Biochemist: The target is a PEP-CTERM protein-sorting domain-containing protein from Rubrivivax gelatinosus: MKTKTAMALAAAAWAALPAQATVQVVDFDRLVASTVLDKPFGAGDRLVLDSFAAGQRGRLEQTITFTVDSPLQIDGRANWSVLPRGSRLYRVDIDLLGADGELVLSDSFAGRAAGLANSVLAGALGPGTYTLRATGWGGRDASLDLSVAFAVPEPASAAMMAAGLGLLTLLAARRRRQR

The starting design is a 67-residue minibinder: QEEEESPEEFIERFFRFKRQLLFFLRRLREDKDDPEVWREFFELFAENGDNPKFEKLFQKFRKALNQ

Co-folded model of the target and the binder:
Amino acid sequence: MKTKTAMALAAAAWAALPAQATVQVVDFDRLVASTVLDKPFGAGDRLVLDSFAAGQRGRLEQTITFTVDSPLQIDGRANWSVLPRGSRLYRVDIDLLGADGELVLSDSFAGRAAGLANSVLAGALGPGTYTLRATGWGGRDASLDLSVAFAVPEPASAAMMAAGLGLLTLLAARRRRQR
Amino acid sequence: QEEEESPEEFIERFFRFKRQLLFFLRRLREDKDDPEVWREFFELFAENGDNPKFEKLFQKFRKALNQ
Repeated sequence: MKTKTAMALAAAAWAALPAQATVQVVDFDRLVASTVLDKPFGAGDRLVLDSFAAGQRGRLEQTITFTVDSPLQIDGRANWSVLPRGSRLYRVDIDLLGADGELVLSDSFAGRAAGLANSVLAGALGPGTYTLRATGWGGRDASLDLSVAFAVPEPASAAMMAAGLGLLTLLAARRRRQR
Repeated sequence: QEEEESPEEFIERFFRFKRQLLFFLRRLREDKDDPEVWREFFELFAENGDNPKFEKLFQKFRKALNQ
């Protein structure tokens, strides 16, 4: 407990940190399933999808609709089995859709290790309503693991903006900033 | 506050355990009479099966075995 020696000062520092991270777990047992999460996500929270469609075969299409009430960075990671004779999920695609159904982010394949295929879903979100959509084709016992971490936007974006401002000063102090 | 498992640690442990169960499910579907596979499964269950946070996952596994 790092706050043990500075209780009075820790009150201010404690207010600056998330009081408690929330993990919201969605548990689907069918290939086609949808849910809406009522509690918004904030910094430090996580969204977890545990998908396991025992004995079922066919198209997988699963959605989770949720809200974000502040600017956030997300780091999502998905994995599924690709073992010979053990692989039960193919053509996996993880999309994040906005309120109007427009594609906001899509996953990038991150390779295979130890019989698991992996993909990454990363990017910045503004406040709003989003739908996480997982699609694929499941063999018997299709399984998909997905975890999305929500965090404050990274300082690296600020550093890149500072570099862009340096360039803008060179261009006679226009209000242009790096795209 | 006593020892807290971080969300990352919990999620990693949960999915690792799920992958082990799915590995055993596949082996048991191929040869449900293999006593070595059952012994390995019960050892996994003894190490992890007393965790109430994983109860729903165990129920899914049991349901899958009956299919």

How does it sit?

Structural biologist: All the structures and binding outcomes here are computational predictions, not measurements. The binder's first helix lies across the target's strands, running from Arg46 and Val48, past Asp50 and Asp145, to Phe52 and the loop holding Asp141. Its third helix reaches the target's Asp27, Asp50 and Phe52.

Biochemist: Taking that design as the parent, what does Lys18Leu do?

Structural biologist: It is expected to reduce affinity sharply. Lys18, midway along the first helix, forms salt bridges with the target's Asp50 and Asp145 and hydrogen bonds with Ser143 and the Ser51 backbone. Leucine can do neither, and the mutant has no reliable placement.

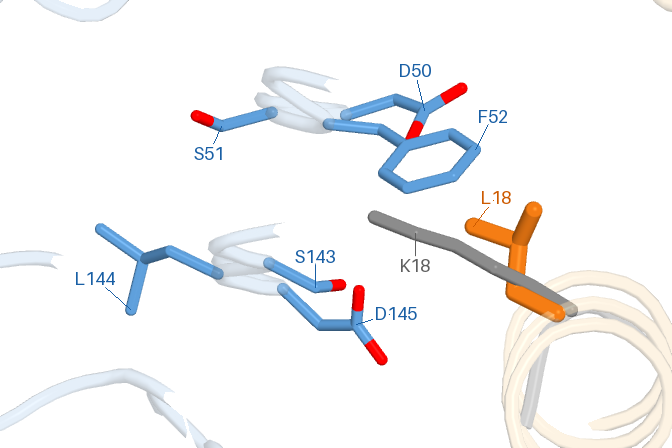
Lys18Leu laid onto the parent's pose near Asp50 and Asp145, with the old side chain gray, the new one orange and target residues blue. In every panel, a dashed line is a polar contact in that particular model; some don't hold up in repeat predictions, and the text doesn't count them.

Biochemist: What about Glu8Gln+Ile11His, early in that helix?

Structural biologist: The pair is predicted to be harmless. Gln8 still touches the target's Arg46 without the salt bridge, while His11 keeps Val48 but loses Arg46. That salt bridge seems dispensable. The parent stays.

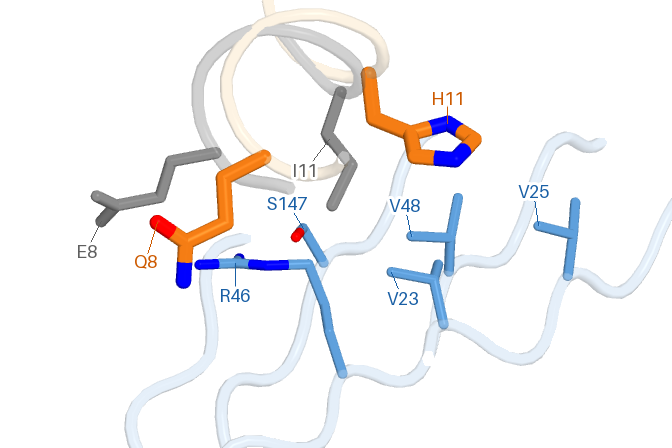
Glu8Gln+Ile11His beside the target's Arg46 and Val48.

Biochemist: And Phe14Tyr?

Structural biologist: That is expected to enhance affinity. The ring already rests against the target's Asp50; tyrosine adds a hydrogen bond to it and also reaches Val25. The hydroxyl probably helps by giving the carboxylate a polar partner. This mutant becomes the parent.

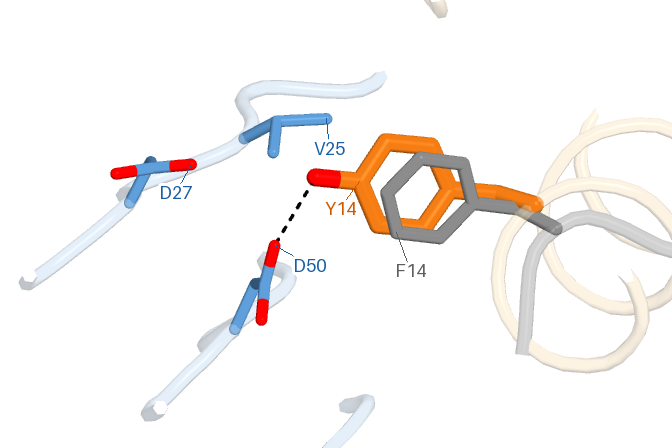
Phe14Tyr with the target's Val25, Asp27 and Asp50.

Biochemist: How does Leu25Gly fare?

Structural biologist: It is predicted to be harmful. Leu25 leans on the target's Phe52, and glycine makes no lasting contact. Lost hydrophobic cover is a likely cause, though glycine may also loosen the helix.

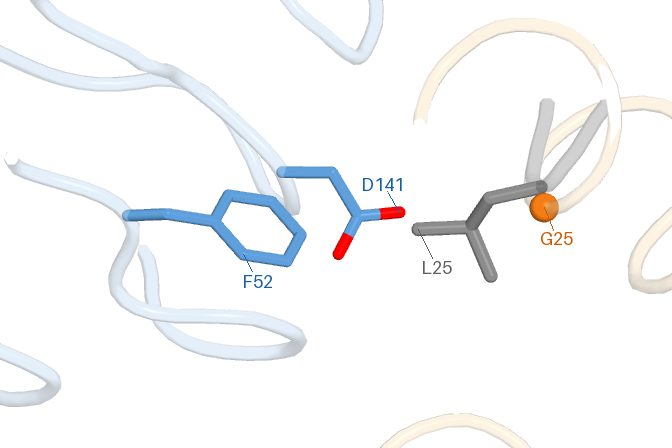
Leu25Gly near the target's Phe52 and Asp141.

Biochemist: What happens with Pro7Gly+Lys18Gly?

Structural biologist: Affinity is expected to fall steeply. In the parent, Pro7 touches the target's Val23, and Lys18 now also bonds to the Leu144 backbone. The mutant cannot be placed with confidence. Given the leucine result, losing Lys18 could suffice, but Pro7Gly's share is unknown.

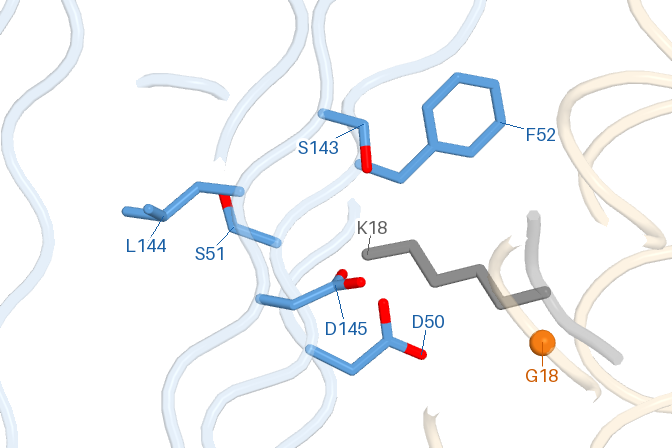
Lys18Gly laid onto the parent's pose by the target's Asp50, Ser143 and Asp145.

Biochemist: And Lys18Ile?

Structural biologist: This is predicted to be very harmful, again with no dependable pose. Isoleucine supplies bulk but no charge or side-chain hydrogen bond donor, which suggests that the target's aspartates need lysine's amino group.

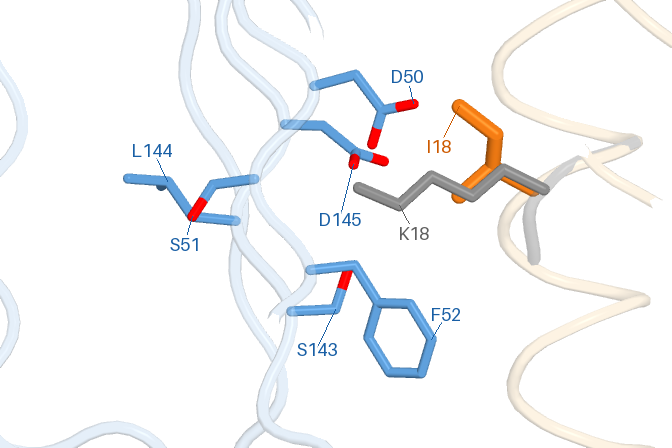
Lys18Ile laid onto the parent's pose near the target's Asp50, Ser51 and Asp145.

Biochemist: Further along the helix, what does Arg26Val do?

Structural biologist: Little change in affinity is expected. Arg26 touches the target's Pro84 and hydrogen bonds to Ser81 and the Asp141 backbone. Valine touches Arg85 instead, and the binder's Glu30 gains a salt bridge to that arginine, perhaps offsetting the losses. The parent keeps Arg26.

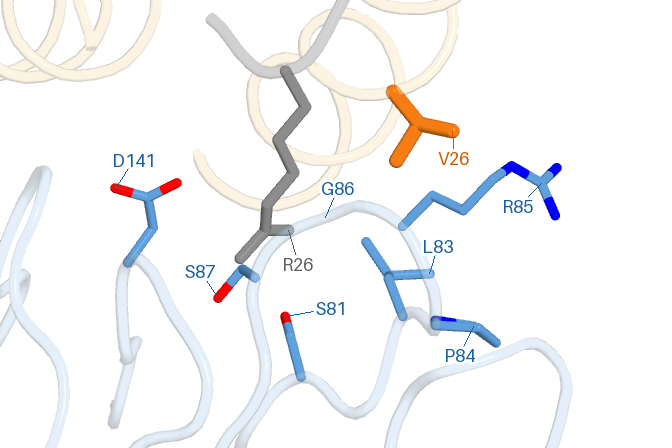
Arg26Val beside the target's Ser81, Pro84, Arg85 and Asp141.

Biochemist: How about Lys18Asn+Lys60Phe?

Structural biologist: Together they are expected to reduce affinity greatly. Besides Lys18's network, they remove the salt bridges from Lys60, in the third helix, to the target's Asp27 and Asp50, and no trustworthy pose remains. Asparagine is polar but probably too short and lacks the charge. The two effects cannot be separated.

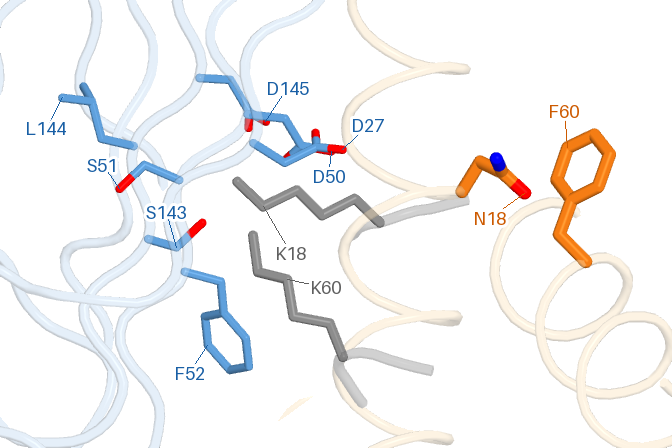
Lys18Asn+Lys60Phe with the target's Asp27, Asp50, Phe52 and Asp145.

Biochemist: What of Leu22Thr?

Structural biologist: It is predicted to be harmless. Threonine keeps leucine's contact with the target's Phe52, so a smaller side chain apparently suffices. Elsewhere, the binder's Arg26 gains a hydrogen bond to Ser87 and Lys18 loses its bond to Ser143. The parent is unchanged.

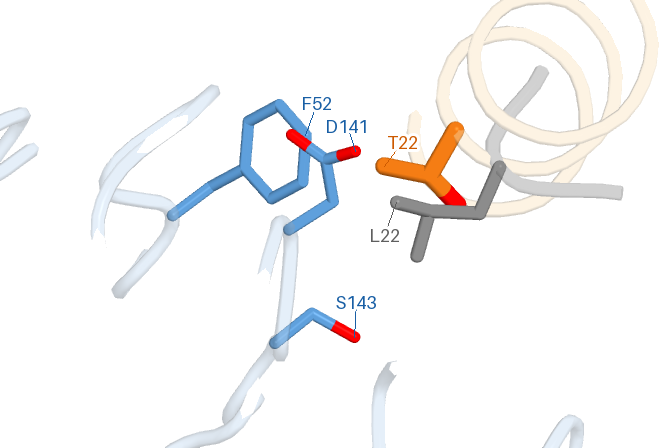
Leu22Thr near the target's Phe52, Asp141 and Ser143.

Biochemist: And Phe10His+Leu25Ala?

Structural biologist: The prediction is that this pair is harmful. Phe10 touches the target's Val23 and Leu25 its Phe52, and neither replacement holds a stable contact. Alanine suits helices, so this hints that side-chain size matters at position 25, although His10 could be responsible too.

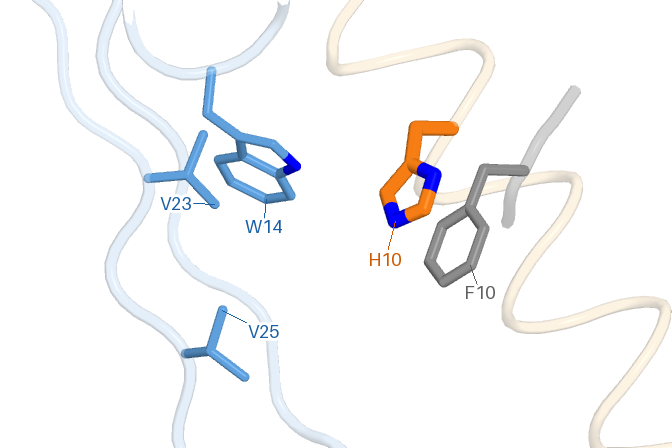
Phe10His near the target's Val23 and Val25.

Biochemist: What does Phe15Leu do?

Structural biologist: Affinity is expected to stay about level. Phe15 spans the target's Val48, Asp50, Asp145 and Leu146; leucine keeps only Asp145. The binder shifts, losing contacts with Val23 while its Phe23 meets Leu83 and Leu116, which may compensate. Phe15 stays in the parent.

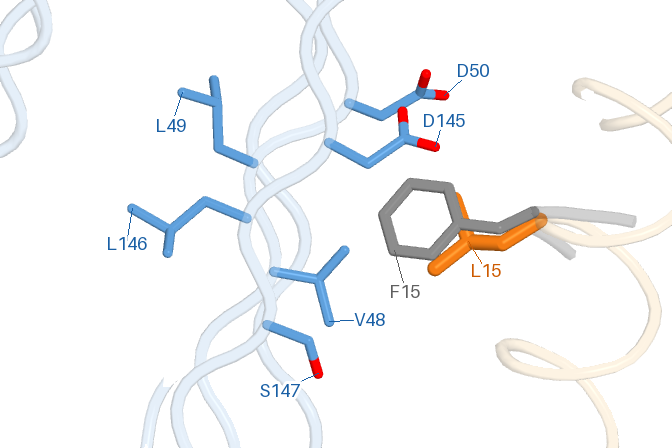
Phe15Leu among the target's Val48, Asp50, Asp145 and Leu146.

Biochemist: How does Ile11Val+Leu25Tyr fare?

Structural biologist: It is predicted to be helpful. Val11 keeps isoleucine's contacts with the target's Val23, Arg46 and Val48. Tyr25 retains Phe52 and extends to Asp141, forming a hydrogen bond. That makes tyrosine the likelier contributor, consistent with the glycine and alanine results, but neither replacement appears alone. Both enter the parent.

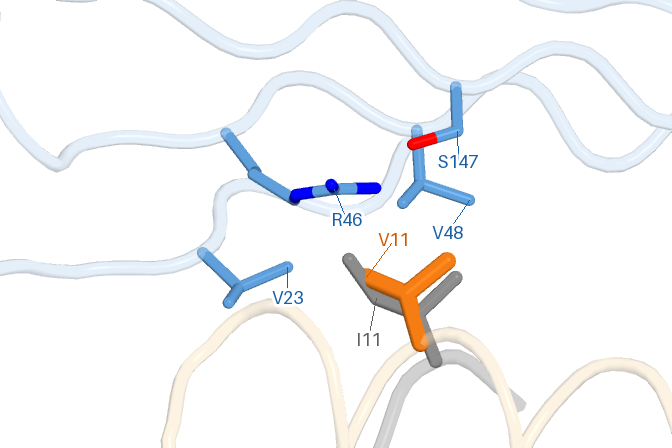
Ile11Val against the target's Val23, Arg46 and Val48.

Biochemist: What about Arg26Tyr+Phe45Gly?

Structural biologist: This mutant is expected to enhance affinity. In this parent, Arg26 only hydrogen bonds to the target's Ser81. Tyr26 lies against Pro84 and Ser87 and bonds to the Asp141 backbone, while the binder's Arg29 is no longer close to the like-charged Arg140. A ring may fit these loops well. Position 45, in the second helix, makes no persistent target contact either way, but an indirect effect is possible. Both are carried forward.

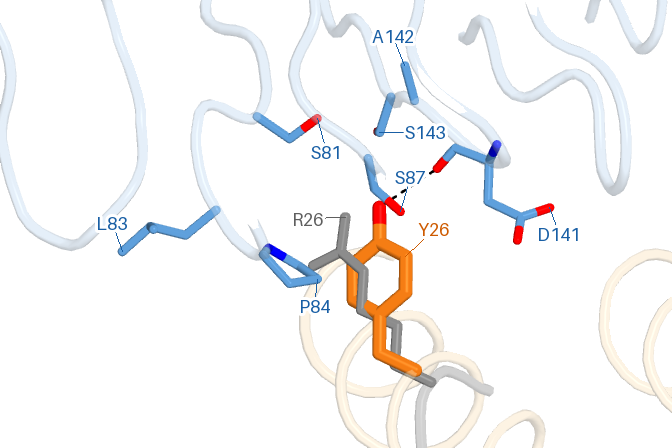
Arg26Tyr with the target's Ser81, Pro84, Ser87 and Asp141.

Biochemist: And Pro7Phe+Lys60His?

Structural biologist: That combination is predicted to be harmful. Phe7 keeps the target's Val23 and Arg46 but loses Ala21. His60 still touches Asp29 and Phe52, but gives up the Asp27 salt bridge and hydrogen bonds to the Phe28 and Phe52 backbones. A shorter, mostly neutral side chain plausibly suits this acidic patch less, though Phe7 may share the cost.

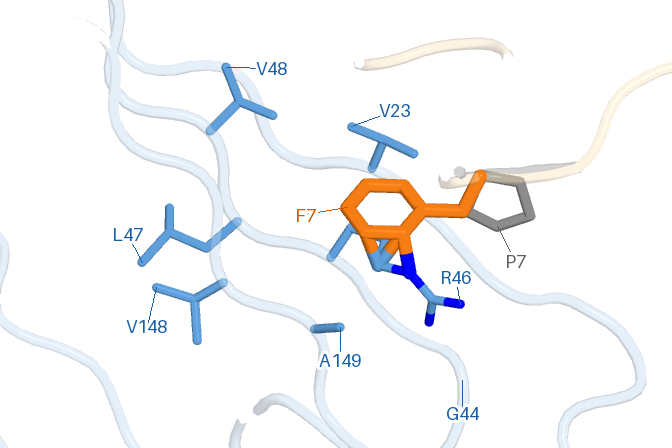
Pro7Phe near the target's Val23, Arg46 and Val48.

Biochemist: What happens with Tyr26His+Arg62Lys?

Structural biologist: It is predicted to be harmless, with no clear gain. His26 trades tyrosine's bond to the target's Asp141 backbone for one to Ser87, and touches Gly86 and Asp141, so either ring seems acceptable. Position 62, in the third helix, stays off the interface. The parent stands.

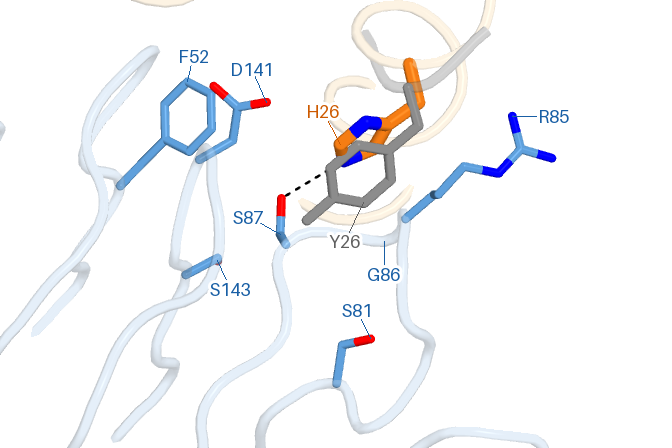
Tyr26His beside the target's Gly86, Ser87 and Asp141.

Biochemist: Which design is best overall?

Structural biologist: The one with Ile11Val+Phe14Tyr+Leu25Tyr+Arg26Tyr+Phe45Gly. It has a confidently modelled interface and is predicted to bind far better than the start.

Its sequence is: QEEEESPEEFVERYFRFKRQLLFFYYRLREDKDDPEVWREFFELGAENGDNPKFEKLFQKFRKALNQ

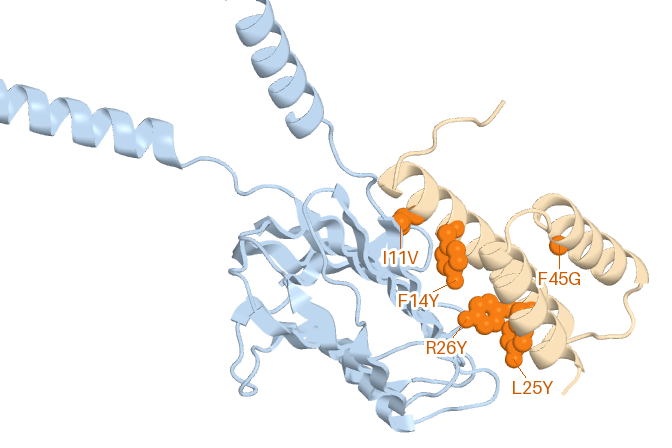
The final complex, with the target pale blue, the binder pale orange and side chains that differ from the start as orange spheres.

Biochemist: So what does this target want from a binder?

Structural biologist: The predictions favor positive charges and hydrogen bond donors facing its aspartates. Above all, they favor the binder's Lys18 between the target's Asp50 and Asp145, along with Tyr14 bonding to Asp50. On evidence from paired replacements, they also favor Lys60 by Asp27, Tyr25 spanning Phe52 and Asp141, and a polar ring at position 26 near Ser87. Binder positions 8, 11, 15 and 22 tolerate some change, though Phe15Leu shifts the pose. The predictions argue against uncharged residues at position 18, very small ones at 25 and, less certainly, giving up the lysine at 60.